Editing a minibinder against a HicB-like antitoxin

The binder covered a mixed surface on a HicB-like antitoxin domain protein from Bacillota: a run of strands and loops rich in acidic residues, and beside it a helix presenting nonpolar and aromatic side chains. The starting design, 81 residues long, laid an extended loop along the strands and its first helix against the target's helix, with a later loop reaching toward the target's C-terminal end.

Target sequence: MGKIFYPAVFHPEDDGGYSVDFPDLLGCVTEGDTLEEAMAMAEDALGIYLYTLKEDKEEASAPSSPADIKVGGRDFVTLIEYDEVAYLKRTDSHAVKKTLTIPAWMDVLAKEHNLNFSNVLQNAIRRELNLA

Starting binder: MRKKYKIRLKIRKKLTDEQIKRMLKTLGRNLFLLVDPKAKLSSIKVKIEKKDGSWIAYANDILEIKLEPNGKIKARLEERR

Computed backbone of the complex, before any changes:
């Protein structure tokens, strides 16, 4: 699981702000009153869009190369980062119940050693996915 | 906390009804987080209806987003007392 980058088109507005859309992600739009704000808002919009698609079990279009995106006038393209792990940690930190089965001999030994099943499972998931 | 709730966006591409619903759900969540930055994303409920050629979405019953037939998007926050 790594970082992924989507190109976003920034449209300078007459009031000094920017409107932003993502060519590969129809309906992923935002704006900001300054470039710095618009960049931050684009990052948030991208994360919310991709999270919502995954929640709805839909697939996102693959990112285009920024070199393939045609812009006119004063518009420009920049890459906006999505880091799924960081985003999930921020937005979905709540606990979820899982019903599992394990061999009885494992259960006996785990209980004898007072293992916390939730902690053991979480550490194993972190190792399998190379998470911190 | 103060407001930057006025937004003027225009959809430049023709979208299907399902694509519009997806856009309004995600946009509604995005804009609602400006209202309540501490809201949990999955708890933001977006109700969407089609009315008189427009689409109207309500995020958590207080943030209205309207997509007009010409592609313009408007957002309004209902005032709390």
């Amino acid at each position: 699981m790594g970082k992924i980058f989507y190109p976003a088109v920034f449209h300078p507005e007459d009031d000094g702000g920017y409107s932003v859309d993502f060519p590969d992600l129809l309906g992923c739009v935002t704006e900001g009153d300054t470039l710095e704000e618009a960049m931050a808002m684009a990052e948030d919009a991208l994360g919310i869009y991709l999270y919502t698609l995954k929640e709805d079990k839909e697939e996102a279009s693959a990112p285009s190369s920024p070199a393939d995106i045609k812009v006119g006038g004063r518009d420009f393209v920049t890459l906006i980062e999505y880091d799924e792990v960081a985003y999930l940690k921020r937005t979905d930190s709540h606990a979820v119940k899982k019903t599992l089965t394990i061999p009885a001999w494992m259960d006996v030994l785990a209980k004898e050693h007072n293992l916390n099943f939730s902690n053991v499972l979480q550490n194993a998931i972190r190792r399998e996915l190379n998470l911190a | 906390m103060r407001k930057k709730y006025k937004i003027r966006l225009k959809i430049r591409k023709k979208l299907t009804d399902e694509q519009i619903k997806r856009m309004l759900k995600t946009l509604g969540r995005n804009l609602f987080l400006l209202v309540d930055p501490k809201a949990k994303l999955s708890s933001i409920k977006v109700k969407i209806e089609k009315k008189d050629g427009s689409w109207i979405a309500y995020a958590n019953d207080i943030l209205e987003i309207k997509l007009e037939p010409n592609g313009k998007i408007k957002a309004r926050l209902e005032e709390r007392r």

All structures and binding changes described here came from computation, and none was measured in the lab. Each variant was made from the running best and compared with it. Edits always refer to the binder.

1. R12L, R22H and R29L together were predicted to impair binding. Loop residue 12 lost touch with target H11. In the first helix, histidine 22 stayed against target Y49 and L53 but gave up arginine's salt bridge to E58, while leucine 29 traded polar bonds with target T52 and E55 for contact with I48. Removing three positive charges opposite an acidic surface was a plausible cost.

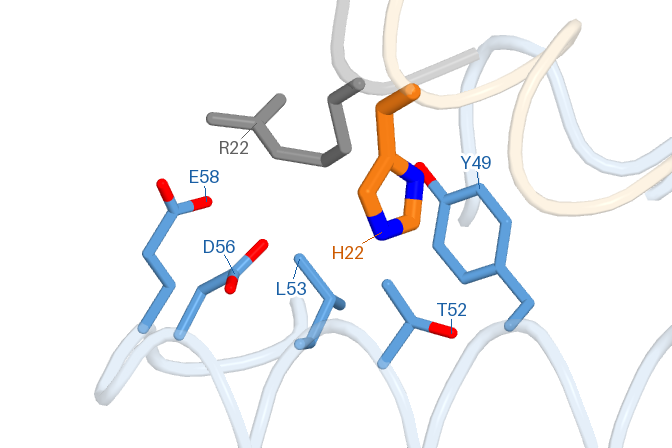
R22H near target Y49, T52, L53, D56 and E58, with the old side chain in gray, the new one in orange and target residues in blue. Here and below, any dashes link polar atoms that lie close in one sampled model; a bond that most other predictions lack is treated as absent in the text.

2. With R12V and L41W, the variant was expected to be a much weaker binder. It could not be placed reliably on the target, so its contacts were unknown. Binder L41 had nestled from its loop among target I48, Y51 and Y87, where tryptophan may have been too bulky, though the loss of binder R12 could also have contributed.

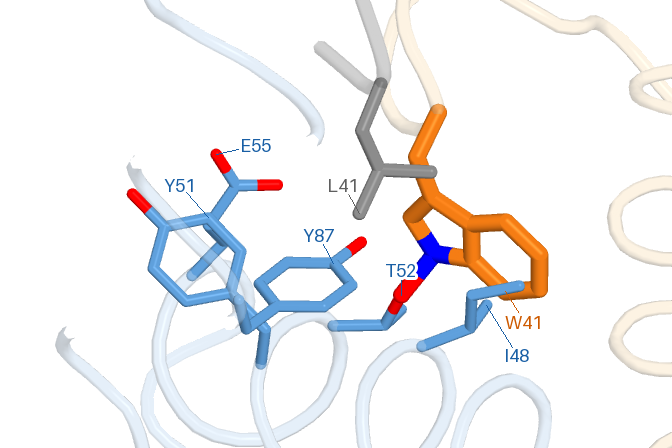
L41W with target I48, Y51, T52, E55 and Y87.

3. The pair K6Y and L27M was computed to be unfavorable. Loop position 6 only grazed target E31 with either side chain. Methionine 27, in the helix, kept leucine's contact with target V29 and added G27. However, the binder settled differently, and its R12, R22 and M23 each lost a contact, so the flexible methionine may have disturbed the overall fit.

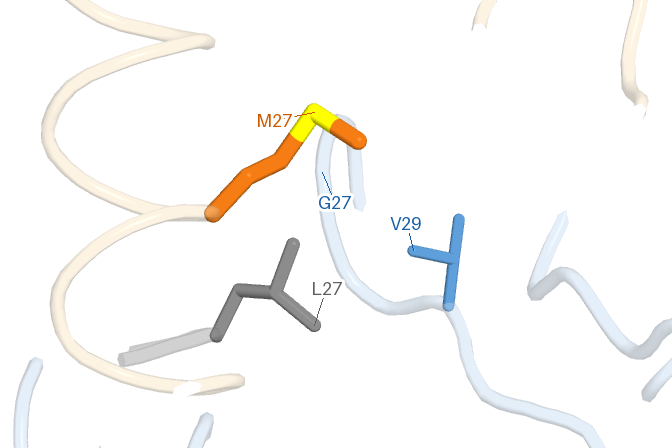
L27M beside target G27 and V29.

4. I7V with N30Q was predicted to bind far better, and both edits were carried forward in a new running best. Valine 7 merely loosened a loop contact with target E31. In the helix, asparagine 30 had rested against target A45 and I48. Glutamine, one carbon longer, kept these, reached M41, and hydrogen-bonded to target T30 and the M41 backbone. That extra reach, linking the target's strand and helix, was the likelier source of the gain, although it was not tested alone.

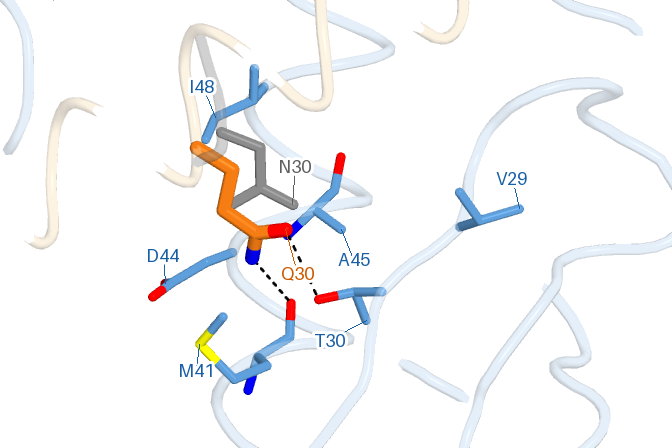
N30Q among target V29, T30, M41, D44, A45 and I48.

5. Y5E and R22A were expected to hurt. Loop position 5 stayed clear of the target before and after. Alanine 22 was too short to replace arginine's contacts with target Y49 and L53 or its salt bridge to E58. This suggested that arginine served twice here, through its long hydrocarbon stem and its charged tip.

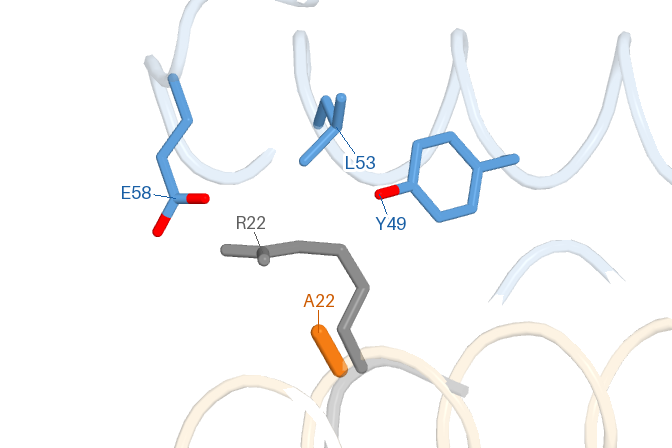
R22A opposite target Y49, L53 and E58.

6. R12Y plus S42T left predicted binding about the same, and neither was kept. Arginine 12 had hydrogen-bonded to target H11 and S19 and paired with E13. Tyrosine lay against the first two and hydrogen-bonded to the third, apparently a fair substitute. Threonine 42, in the later loop, made firmer contact with target Y51 than serine had.

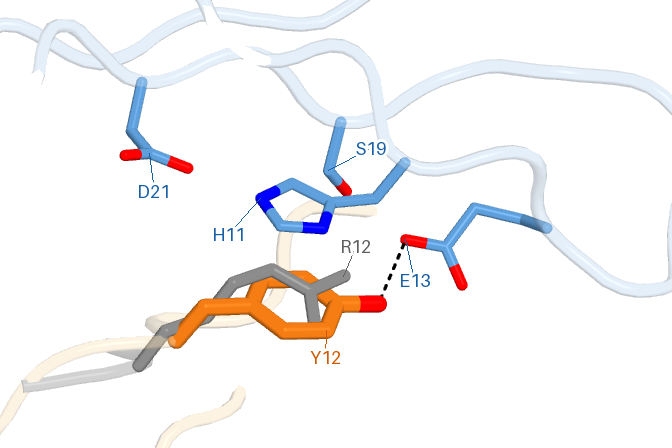
R12Y near target H11, E13, S19 and D21.

7. Combining R8K, Q19F and S42H was computed to be neutral. In the early loop, lysine 8 preserved arginine's salt bridges to target D15 and D33, though not the one to E31. Phenylalanine 19, in the helix, extended glutamine's contact with target L26 to G27, and histidine 42 met target Y51 and hydrogen-bonded to D92. These additions may have been offset by the hydrogen bonds that binder R12 lost.

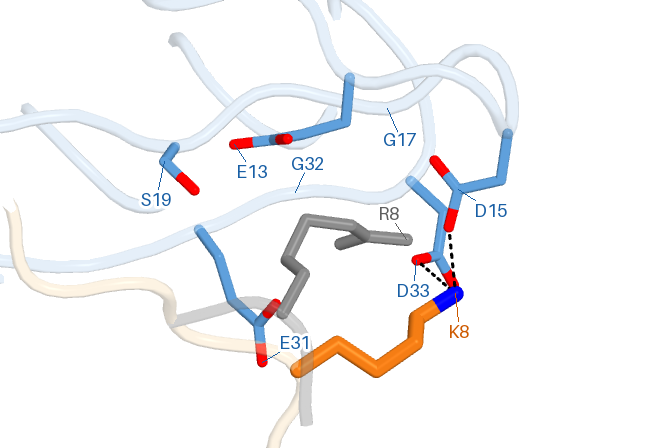
R8K with target E13, D15, E31, G32 and D33.

8. Little change in binding was predicted for K6E and R8K. Reversing the charge at position 6 removed a salt bridge to target D33, but lysine 8 still paired with both D15 and D33. The bridge from position 6 therefore seemed dispensable.

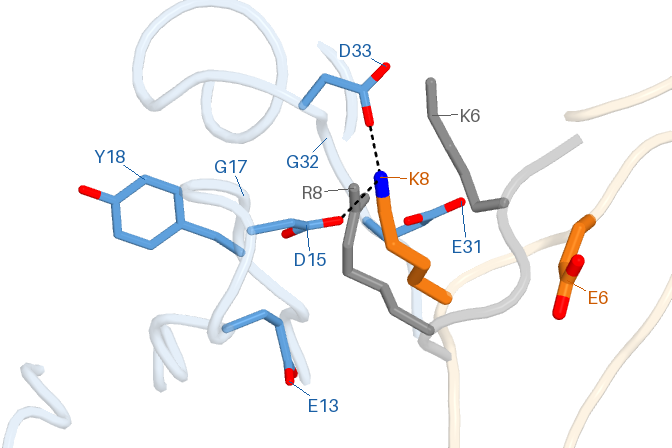
R8K and K6E near target D15, E31, G32 and D33.

9. Q19N, Q30W and L41R were predicted to impair binding severely. No dependable arrangement of the complex emerged. The edits replaced a contact with target L26, the glutamine bonded to target T30 and M41, and the leucine beside target I48, Y51 and Y87. A bulky ring at 30 or a charge at 41 could each have been disruptive, but their effects could not be separated.

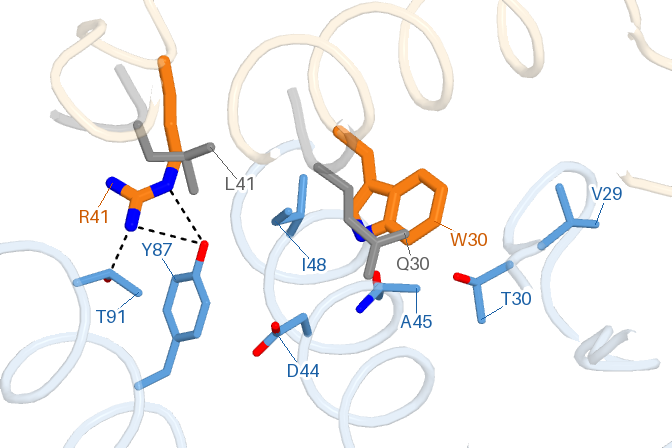
Q30W and L41R with target T30, D44, A45, I48, Y87 and T91.

10. The variant carrying R8K, R29Y and K66E was expected to bind about as well as the running best. Lysine 8 again held target D15 and D33. Tyrosine 29 lay along target I48, Y51 and T52 and replaced arginine's salt bridge to E55 with a hydrogen bond, suggesting that this position did not need a charge. Residue 66, on a binder strand, remained away from the interface.

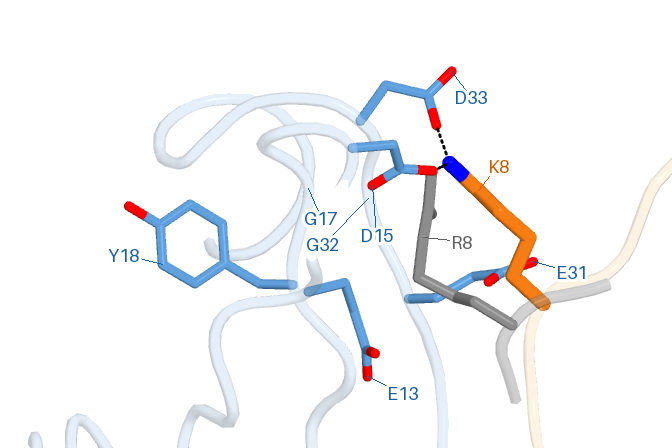
R8K facing target D15, E31, G32 and D33.

11. V7L and L9R were computed to make little difference. Leucine 7, like valine, only brushed target E31. Arginine 9 kept leucine's contacts with target V29 and T30, presumably through its stem, and added a salt bridge and a backbone hydrogen bond to E31. Binder Q19, M23 and Q30 each lost a contact, perhaps cancelling the benefit.

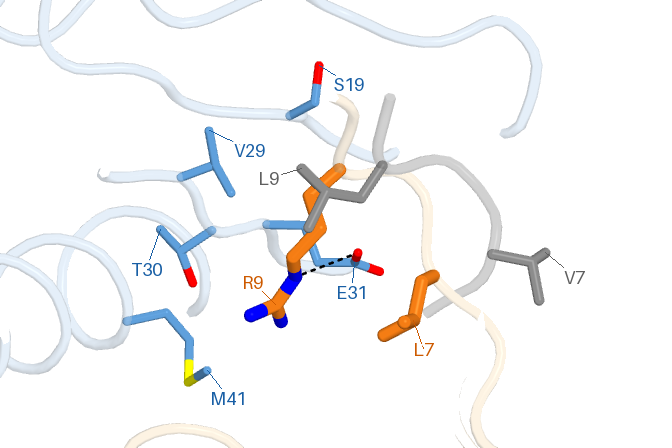
L9R and V7L near target V29, T30 and E31.

12. K13M, L34M and L41A gave a variant predicted to bind worse. Loop residue 13 moved from the fringe of target P23 and L26 onto D21, and helix residue 34 kept its contact with target M41. The clearest loss was at 41, where alanine left target I48 and Y51 and scarcely reached Y87, probably leaving that nonpolar site underfilled.

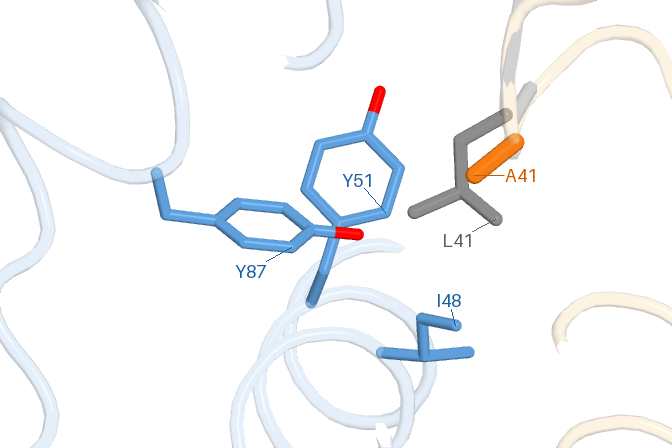
L41A opposite target I48, Y51 and Y87.

13. Together, K13Q, R29I and L33R were predicted to improve binding, and all three entered the running best. Where lysine 13 had made only glancing contact, glutamine rested on target L26 and hydrogen-bonded to the backbone of F22 and G27. Isoleucine 29 retained contact with target I48 while giving up bonds to T52 and E55. One helical turn later, arginine 33 replaced a leucine that hardly met the target and formed a salt bridge with D44. The new polar partners plausibly outweighed the losses, but no edit was isolated.

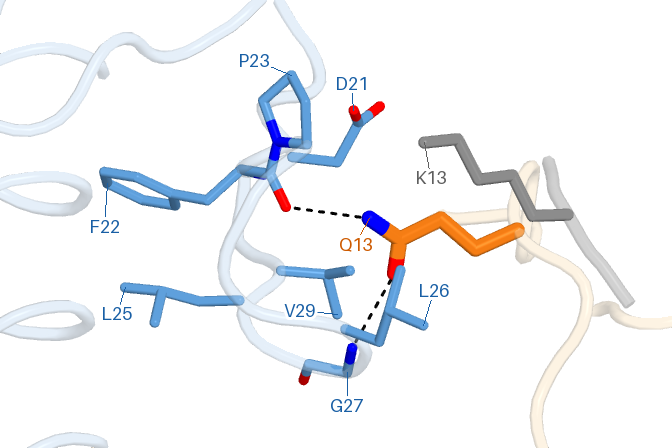
K13Q beside target F22, P23, L26 and G27.

14. L15M with R22S was computed to be strongly unfavorable. Loop residue 15 slipped off target L26 and only skimmed G27. Arginine 22 had by now engaged target Y49, T52, L53, D56 and E58, whereas serine retained just a faint contact with Y49. Binder Q13 also lost its hydrogen bonds to the target backbone, so both the loop and the helix seemed to have loosened.

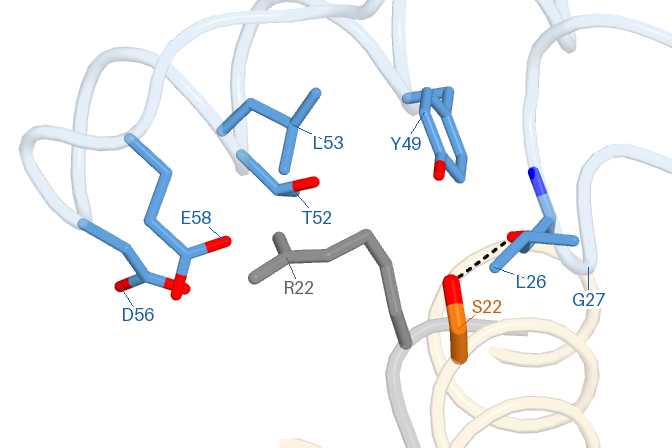
R22S with target Y49, T52, L53, D56 and E58.

15. L9F, R12M and L41Q were expected to yield a weaker binder. Phenylalanine 9 spread beyond target V29 and T30 to S19 and E31, but methionine 12 abandoned target H11 and E13. Glutamine 41 kept target Y51 and hydrogen-bonded to T52 and Y87, yet lost leucine's nonpolar contact with Y87 and T91. Its new bonds may not have repaid the cost of burying a polar group.

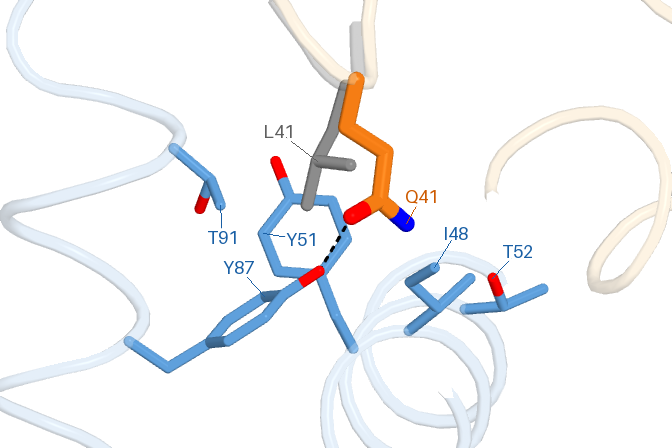
L41Q among target I48, Y51, T52, Y87 and T91.

16. Binding was predicted to be far worse with L9Q, R22Y and L41V. Glutamine 9 stayed on target V29 and added hydrogen bonds to the nearby backbone. Tyrosine 22 touched target T52 and L53 and hydrogen-bonded to D56, but could not reproduce the salt bridges to D56 and E58. The shorter valine 41 kept target Y51 and lost Y87 and T91. Lost charge and lost reach were both likely contributors.

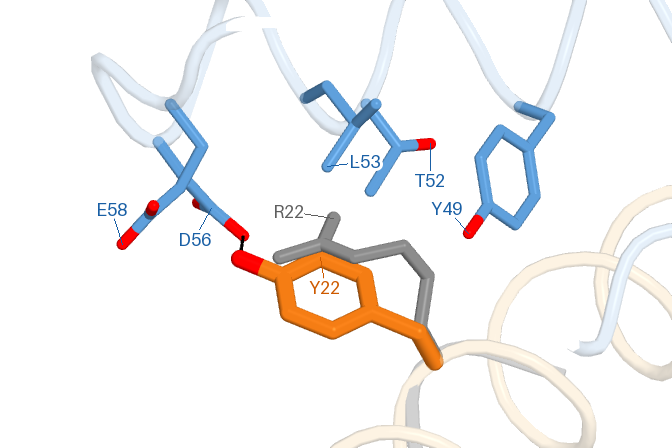
R22Y near target Y49, T52, L53, D56 and E58.

17. M23R, R33Y and S42M were expected to hurt considerably. In the helix, methionine 23 had lain against target G27 and V29; arginine did too, and hydrogen-bonded to their backbone. Tyrosine 33 exchanged the salt bridge to target D44 for contact with I48, and methionine 42 remained peripheral. Binder Q13, L15 and Q19 all lost contacts with the adjoining target loop, suggesting that arginine 23 crowded its neighbors.

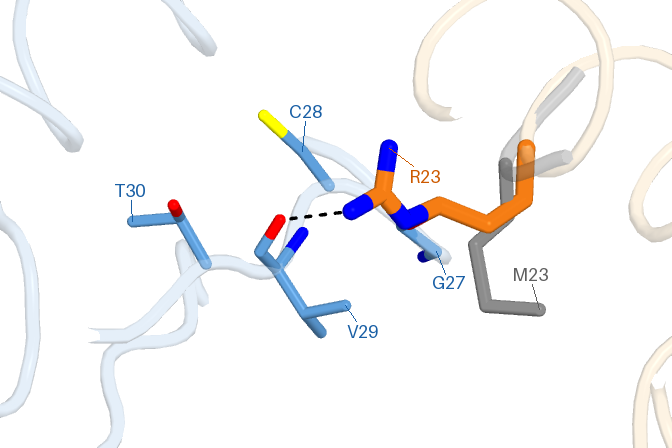
M23R against target G27, C28, V29 and T30.

18. R8L, R12I and K40E had no clear effect on predicted binding and were not kept. Leucine 8 gave up salt bridges to target D15, E31 and D33 and lay against S19 and V29, which binder L9 did not touch in this variant. Isoleucine 12 lost target H11 and E13. In the later loop, glutamate 40 extended lysine's hydrogen bonding with target H94 to S93, despite approaching the like-charged D92. The early loop apparently had another workable arrangement, though the contacts did not fully explain the even outcome.

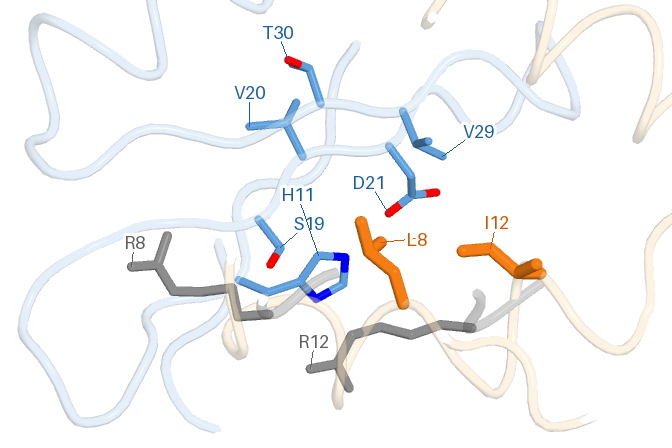
R8L and R12I near target H11, S19, D21 and V29, with the old binder laid onto the new pose.

The best design overall was variant 13, which carried I7V, K13Q, R29I, N30Q and L33R. Its interface was modelled with confidence, and it was predicted to bind far better than the starting design.

Final binder: MRKKYKVRLKIRQKLTDEQIKRMLKTLGIQLFRLVDPKAKLSSIKVKIEKKDGSWIAYANDILEIKLEPNGKIKARLEERR

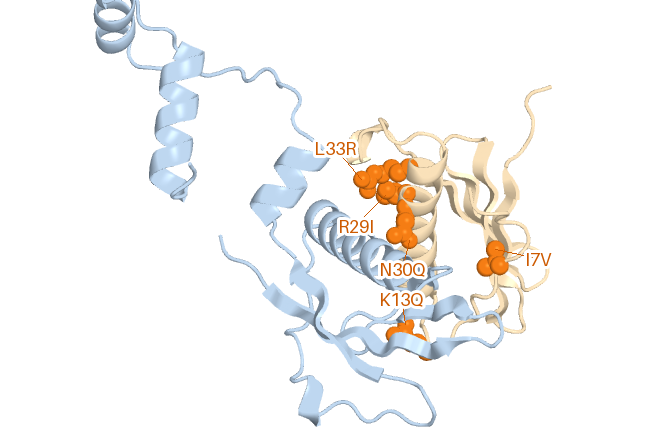
The whole final complex, with the target in pale blue, the binder in pale orange and side chains that differ from the start as orange spheres.

Because edits always came in groups, preferences at single positions remained inferences. The predictions favored a binder helix with arginine at 22, long enough to cross target Y49 and L53 and reach D56 and E58, and glutamine at 30, linking target T30 and M41. They also favored leucine at 41, against target Y51, Y87 and T91. Every variant that replaced R22, Q30 or L41 was predicted to bind worse.

Around these anchors, the favored design offered glutamine at 13 to the backbone of the target's loop, arginine at 33 to target D44, and nonpolar L15, M23, L27 and I29 to the patches around target L26, V29 and I48. Binder positions 8, 9 and 12 were more forgiving, each accepting a different kind of side chain in at least one variant. The predictions argued against shortening or neutralizing residue 22, placing a large ring at 30, adding charge at 23, or making 41 smaller, bulkier or polar. Extra hydrogen bonds offered no predicted benefit when these anchors or their neighbors lost their fit.